User: The target is cytochrome c: MVRHILVITLTCLLMIGQPAAEQGINQAMRQIEEAIHLTPDIYNGREVYRICAVCHMPEGWGTEDGYYPQIAGQHSTVIIKQLADILARNRDTPTMFPFTILENLQPQEFADVAAYLAGQPMTRDNGLGPGTDLEHGKRLYEENCIDCHGKNGEGTKKDYMPLIQGQHYNYLVRQFEWIRTGKRRNADEKMVEQIQGFTDRNISAIMDYTSRLKPPSGRLAAPGWQNPDFPNFFRGESPK

The starting minibinder is: MTEFEYLKNPGHFRAPANKGNPDPEYLEVKFNPDPDDPDDPDDPGYRHVVKIKYKDGSTEKFKER

Predicted complex (target, then binder):
């Protein structure tokens, strides 16, 4: 029965030959596929979120200056994909990556925290753009963004298209620039191609319009609402 | 999840590893609100610094402007 051992060793050698970039993409794809089929545990999702709240705040609203994005109400598939891409190093986020290591995030934790965040109410008070070129921004949005992100920036859970309604202006501008310049490597190729010709004015205008797209009223937090899951969270000065 | 250990101020703290995690001991997290005039000279020009501490005593540092 010694002849069966040689077949196993040949299979292992073929797997070693993959480039590092393909290994990261394949790792992320396997983790996403596993996570989307797991039953979420919202209680564990809350526990995982506790360390994320240091930057994204207890409510998941991030910061109005856009240094940290709003992730409350985001599609669970989008959250799962972004976490898998960060852990696999397909998206450069130097200060977010070590948190994935600290928590030993697995596909179950991706599913759990994504479901927790997808159910969180969204801020009424996201960071807005200058408001000075909105008609131009609206036209650009209608011409370039509706087919994927929808008329109101709602995105799609099924197709992993981010919800961009209620997102901070400065975050939108920064991510748009990073996608256009190739700094954000996990971007959709169709989006990268479509935005190559955008000027600084076009970026400012379209992201200003986008920052003013409001979630449905039923998705918004009541004025003055604080997340009751973190009653003792220290809310000193926001990270800047 | 355990409580954070605040070191110098709320923007400088340790976050302990999940107890089920076999290796990292904690993160040390530092926010530098004015990176152009830092109170801490070790990381000039960086607004956000995270250092992972491993159980073997080694460290790894991550920085973002």
């Amino acid at each position: 029965m010694v002849r069966h051992i040689l077949v196993i060793t040949l299979t292992c050698l073929l797997m070693i030959g993959q480039p590092a970039a393909e290994q990261g993409i394949n790792q992320a794809m396997r983790q996403i596929e596993e996570a989307i089929h797991l039953t979420p545990d919202i209680y564990n999702g809350r526990e995982v979120y506790r360390i994320c709240a240091v930057c994204h705040m207890p409510e998941g609203w991030g910061t109005e200056d856009g240094y940290y994005p709003q992730i409350a109400g985001q599609h669970s598939t989008v959250i799962i994909k972004q976490l898998a891409d960060i852990l696999a190093r397909n998206r450069d986020t130097p200060t977010m990556f070590p948190f994935t290591i600290l928590e030993n995030l697995q596909p179950q934790e991706f599913a759990d925290v994504a479901a927790y965040l997808a159910g969180q109410p969204m801020t009424r008070d996201n960071g807005l753009g200058p408001g000075t070129d909105l008609e131009h921004g609206k036209r650009l949005y209608e011409e370039n963004c509706i087919d994927c992100h929808g008329k109101n920036g709602e995105g799609t859970k099924k197709d992993y298209m981010p919800l961009i309604q209620g997102q901070h202006y400065n975050y939108l501008v920064r991510q748009f620039e990073w996608i256009r310049t190739g700094k954000r490597r996990n971007a959709d190729e169709k989006m990268v191609e479509q935005i190559q010709g955008f000027t600084d004015r076009n970026i400012s205008a379209i992201m200003d319009y986008t920052s003013r797209l409001k979630p449905p009223s039923g998705r918004l937090a009541a004025p003055g609402w604080q997340n009751p899951d973190f009653p003792n969270f220290f809310r000193g000065e926001s990270p800047k | 999840m355990t409580e954070f250990e605040y070191l110098k101020n709320p923007g400088h703290f340790r976050a302990p590893a999940n107890k089920g995690n076999p290796d990292p001991e904690y993160l040390e997290v530092k926010f530098n609100p004015d990176p152009d005039d830092p109170d801490d000279p070790d990381d000039p020009g960086y607004r956000h610094v995270v250092k992972i501490k491993y159980k073997d005593g080694s460290t790894e540092k991550f920085k973002e402007r």

Expert: All structures and binding effects here come from computation, not measurement.

User: The first round is F31L. The binder's Phe31, on strand 3, touches the target's Val54, Cys55 and Pro239. Which direction does predicted binding move?

Expert: Downward, so the start remains the incumbent. No reliable pose emerges, but leucine may fit this patch less well than the flat ring.

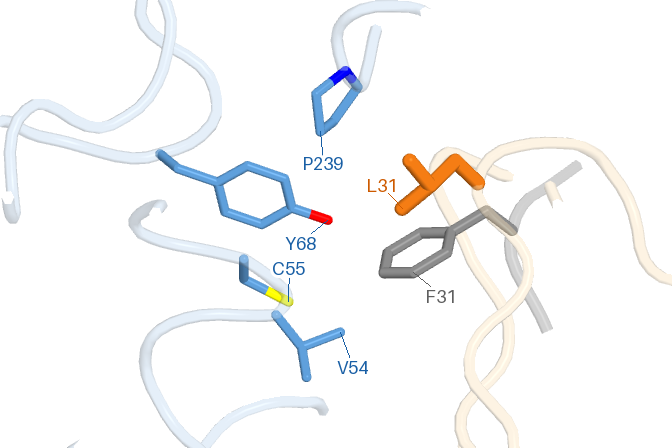
F31L near target Val54, Cys55 and Pro239, with the old side chain gray, the new one orange and target residues blue. In every panel, a dashed line is a polar contact in that particular model; the description keeps to bonds found in a majority of the models.

User: R47E and I52N change strand 4 residues that touch target Tyr67 and Ile101, respectively. Is the modelled variant stronger than the incumbent, or weaker?

Expert: Weaker, and its placement is uncertain. Reversing a charge or making a hydrophobic contact polar could each be responsible.

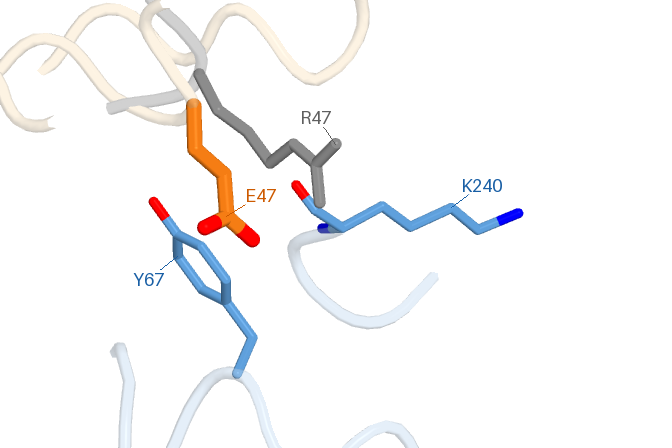
R47E, overlaid on the incumbent's pose, near target Tyr67 and Lys240.

User: Binder Leu27 sits against target Pro98, Phe99 and Leu102, and binder Arg47 against target Tyr67. Is L27F with R47W a help, a hindrance, or neither?

Expert: A predicted hindrance. The complex is poorly defined, so crowding by either aromatic ring is only a guess.

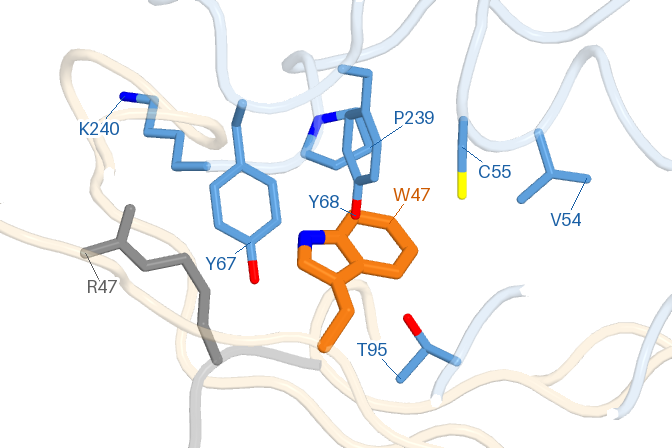
R47W, overlaid on the incumbent's pose, near target Tyr67 and Tyr68.

User: E64F replaces a strand 5 glutamate that touches and hydrogen-bonds to target Thr95. Which way does computed binding go?

Expert: Downward, with no dependable pose. A phenylalanine side chain cannot make that hydrogen bond, which may contribute.

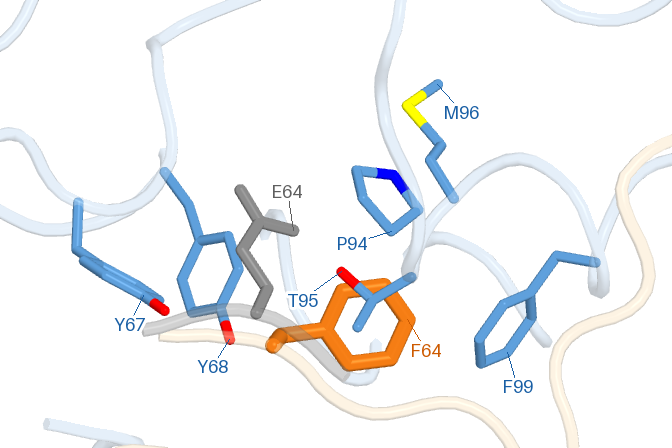
E64F, overlaid on the incumbent's pose, near target Pro94 and Thr95.

User: On strand 1, binder Phe4 rests against target Arg50, Ile51 and Val54. Does F4I make a stronger binder or a weaker one?

Expert: A stronger one in the prediction, and it becomes the incumbent. Ile4 keeps target Ile51 and Val54 but leaves Arg50. Binder Pro10, Phe13 and Ile52 gain target Gly236, Phe99 and Pro98, respectively, while some other contacts with target Arg50 and Thr95 disappear. The smaller side chain may let the sheet settle differently.

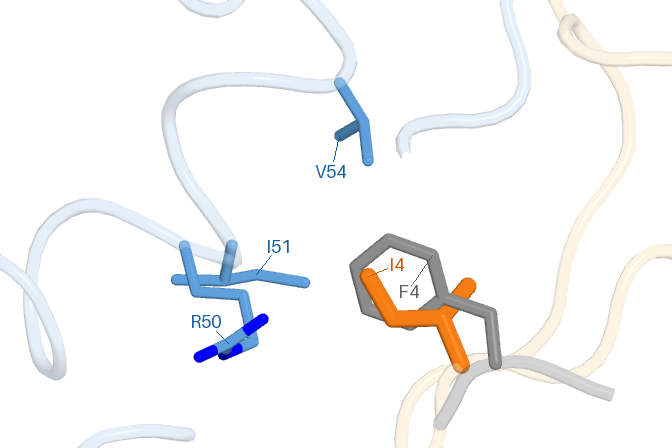
F4I beside target Arg50, Ile51 and Val54.

User: Binder Phe13 touches target Val54 and Phe99, while binder Asn18 hydrogen-bonds to the target backbone at Leu102 and Glu103. What is your verdict on F13W with N18Y?

Expert: A large predicted hindrance. No clear pose forms; tryptophan may be too bulky, or tyrosine may disrupt the loop's hydrogen bonds.

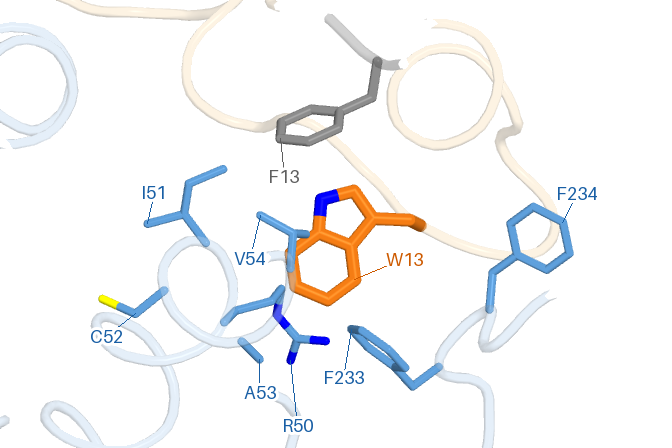
F13W, overlaid on the incumbent's pose, near target Ile51 and Val54.

User: In the F4I incumbent, Phe31 lies against target Tyr67 and Tyr68. Where does F31L move predicted binding now?

Expert: Sharply downward. The variant cannot be placed reliably, but leucine's shape may suit those tyrosines poorly.

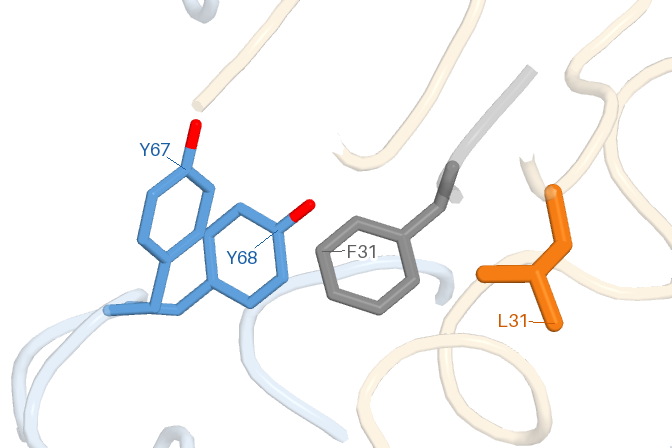
F31L, overlaid on the incumbent's pose, near target Tyr67 and Tyr68.

User: Binder His48 touches target Tyr67, Tyr68 and Thr95, hydrogen-bonding to Tyr68, and binder Tyr54 grazes target Ile101. Is H48M with Y54K stronger or weaker?

Expert: Weaker, as modelled. Met48 touches target Thr95 and Phe99, and Lys54 has no lasting partner. Losing the histidine's hydrogen bond and tyrosine contacts plausibly matters, though the two mutations are not separated and other contacts shift too.

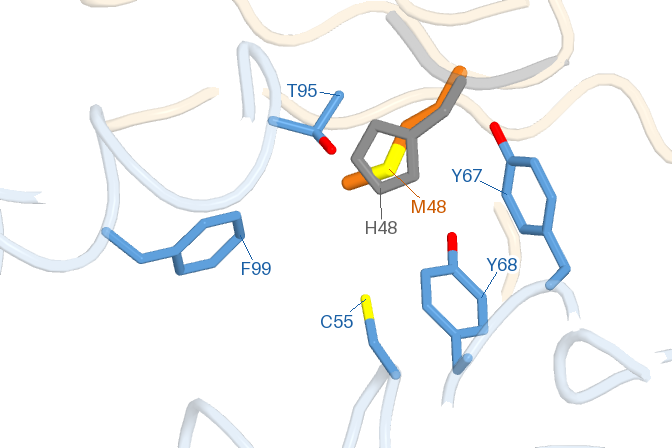
H48M among target Tyr67, Tyr68, Thr95 and Phe99.

User: Binder Asn9 brushes target Phe234, and binder Phe13, on strand 2, meets target Val54 and Phe99. Do N9Q and F13L help or hinder?

Expert: They greatly hinder predicted binding, leaving no trustworthy pose. Both replacements of Phe13 fare badly, suggesting its ring fits well, although each comes with another mutation.

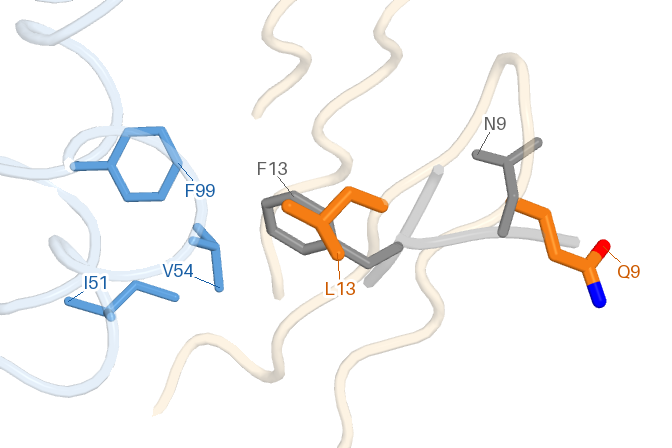
F13L and N9Q, overlaid on the incumbent's pose, with target Ile51, Val54 and Phe99.

User: N9I and P16W alter residues that only skim target Phe234 and Leu102, respectively. Which direction does modelled binding move?

Expert: Steeply downward, with no settled pose. Such light contacts do not explain the drop.

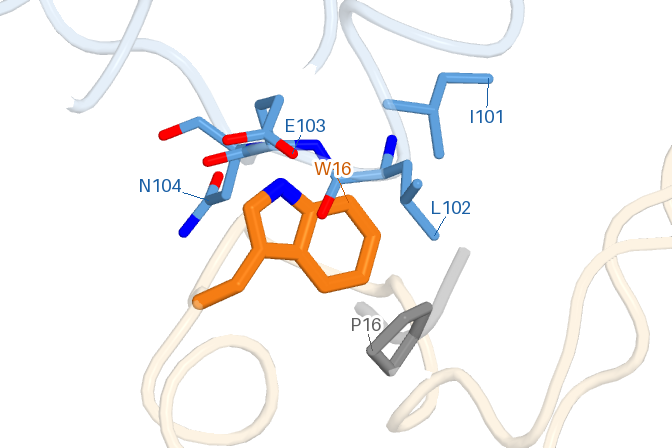
P16W, overlaid on the incumbent's pose, near target Leu102.

User: Binder Pro16 grazes target Leu102. Binder Asn21 hydrogen-bonds to the target backbone at Ile101 and Leu102 and touches Asn104. Is P16K with N21Y stronger or weaker?

Expert: Far weaker by prediction. The geometry is uncertain, but tyrosine probably cannot reproduce the short asparagine's bonds to the end of that target helix.

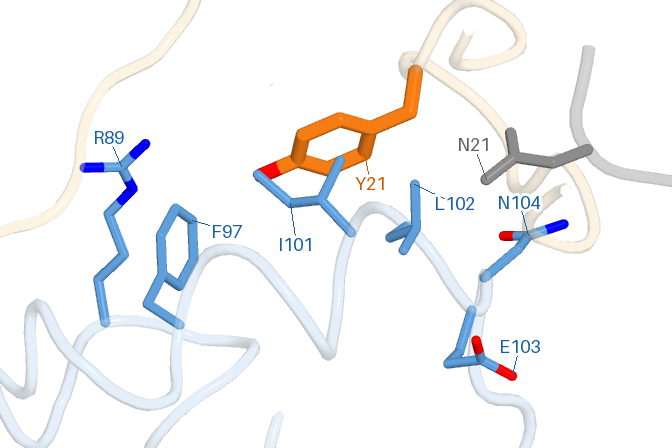
N21Y, overlaid on the incumbent's pose, near target Ile101, Leu102 and Asn104.

User: Binder Pro24, in a loop, touches target Leu102, and binder Phe31 meets target Tyr67 and Tyr68. What is your verdict on P24V with F31I?

Expert: A predicted help, and both join F4I in the incumbent. Val24 only brushes target Ile101 and Leu102, while Ile31 keeps target Tyr68. Contacts thin out elsewhere too, so they do not explain the gain. Isoleucine generally suits a strand better than leucine, but the benefit could come from either mutation.

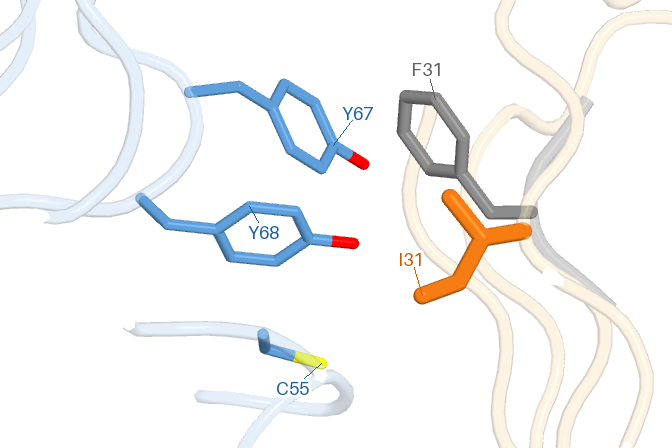
F31I near target Cys55, Tyr67 and Tyr68.

User: Binder Pro16 skims target Leu102, and the binder's loop residue Lys19 has no steady contact. Which way do P16R and K19N move computed binding?

Expert: Strongly upward, and both are carried forward. Arg16 still only skims target Leu102, and Asn19 has no steady partner, but binder Thr2 gains target Ile51 and binder Ala17 regains target Leu102. The effect may be indirect, through the shape of strand 2 and its loop. Removing the proline is no guarantee, given the pairs containing P16W and P16K.

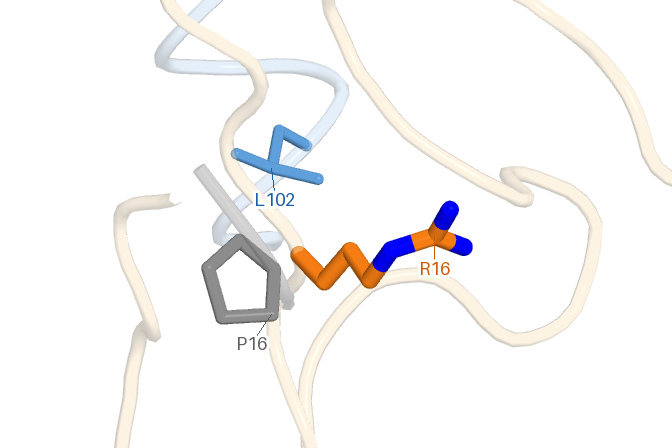
P16R beside target Leu102.

User: Binder Tyr6 rests on target Phe234, and binder Gly20 lightly meets target Leu102, Glu103 and Asn104. Is Y6W with G20V stronger than the incumbent, or weaker?

Expert: Weaker, as computed. Trp6 trades target Phe234 for Val54, and Val20 presses on target Glu103 and Asn104. Binder Asn21 loses its backbone hydrogen bond to target Leu102, so valine may distort the loop, though the lost aromatic contact could also matter.

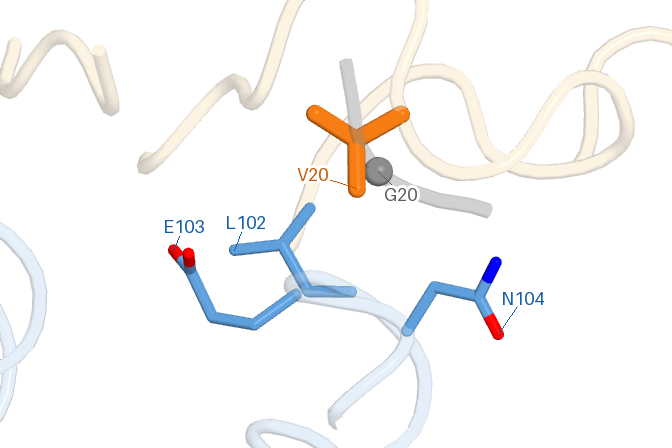
G20V beside target Leu102, Glu103 and Asn104.

User: Binder Val50 touches target Pro98. Binder Glu64 touches target Pro94 and Thr95, and its backbone hydrogen-bonds to target Tyr67. Is V50I with E64F a help, a hindrance, or neither?

Expert: A predicted hindrance, so the incumbent stays. Ile50 adds target Phe99, while Phe64 keeps its packing partners but loses the hydrogen bond. E64F also hurts alone in the starting design, making it the likelier cause.

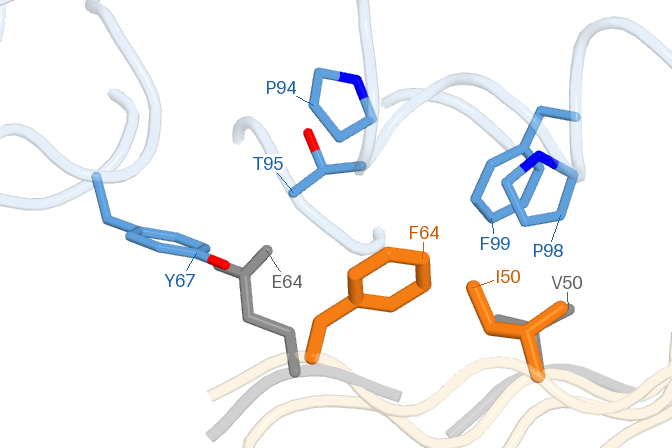
E64F and V50I, with the incumbent overlaid on the variant's pose, near target Tyr67, Thr95, Pro98 and Phe99.

User: Which design is best overall, and what does this target want?

Expert: The design carrying F4I, P16R, K19N, P24V and F31I is predicted to bind far better than the start, with a confidently modelled interface: MTEIEYLKNPGHFRARANNGNPDVEYLEVKINPDPDDPDDPDDPGYRHVVKIKYKDGSTEKFKER

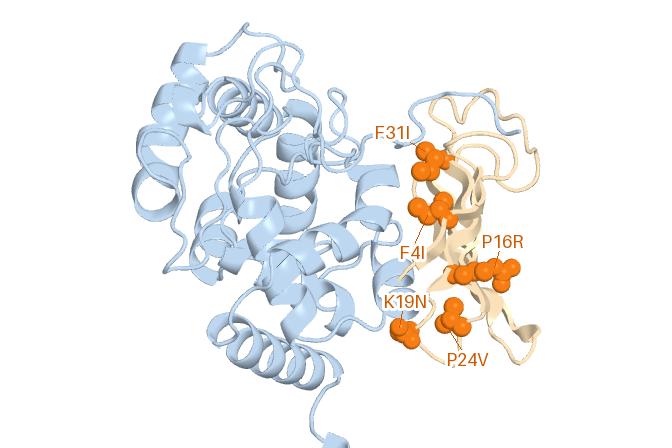
The final complex, with the target pale blue, the binder pale orange and side chains that differ from the start as orange spheres.

The predictions favor a hydrophobic sheet face against the target's helices. Binder Ile4 and Phe13 cover target Ile51 and Val54, while binder Ala17, Leu27, Val29, Val50, Ile52 and Phe62 cover the target stretch from Pro94 to Leu102. Binder Tyr6 and Pro10 meet target Phe234.

Around that face, they favor polar side chains: binder Asn21 bonding to the target backbone at Ile101 and Leu102, Arg47 forming a salt bridge with target Asp65, His48 bonding to target Tyr68 and Thr95, and Glu64 lying beside target Thr95. Binder Arg16 with Asn19, and Val24 with Ile31, are supported only as pairs.

They disfavor leucine at binder position 31 and phenylalanine at 64. On the evidence of paired mutations, they also discourage replacing binder Phe13, Arg47 or His48, or putting tyrosine or valine in place of the loop's Asn18, Gly20 and Asn21.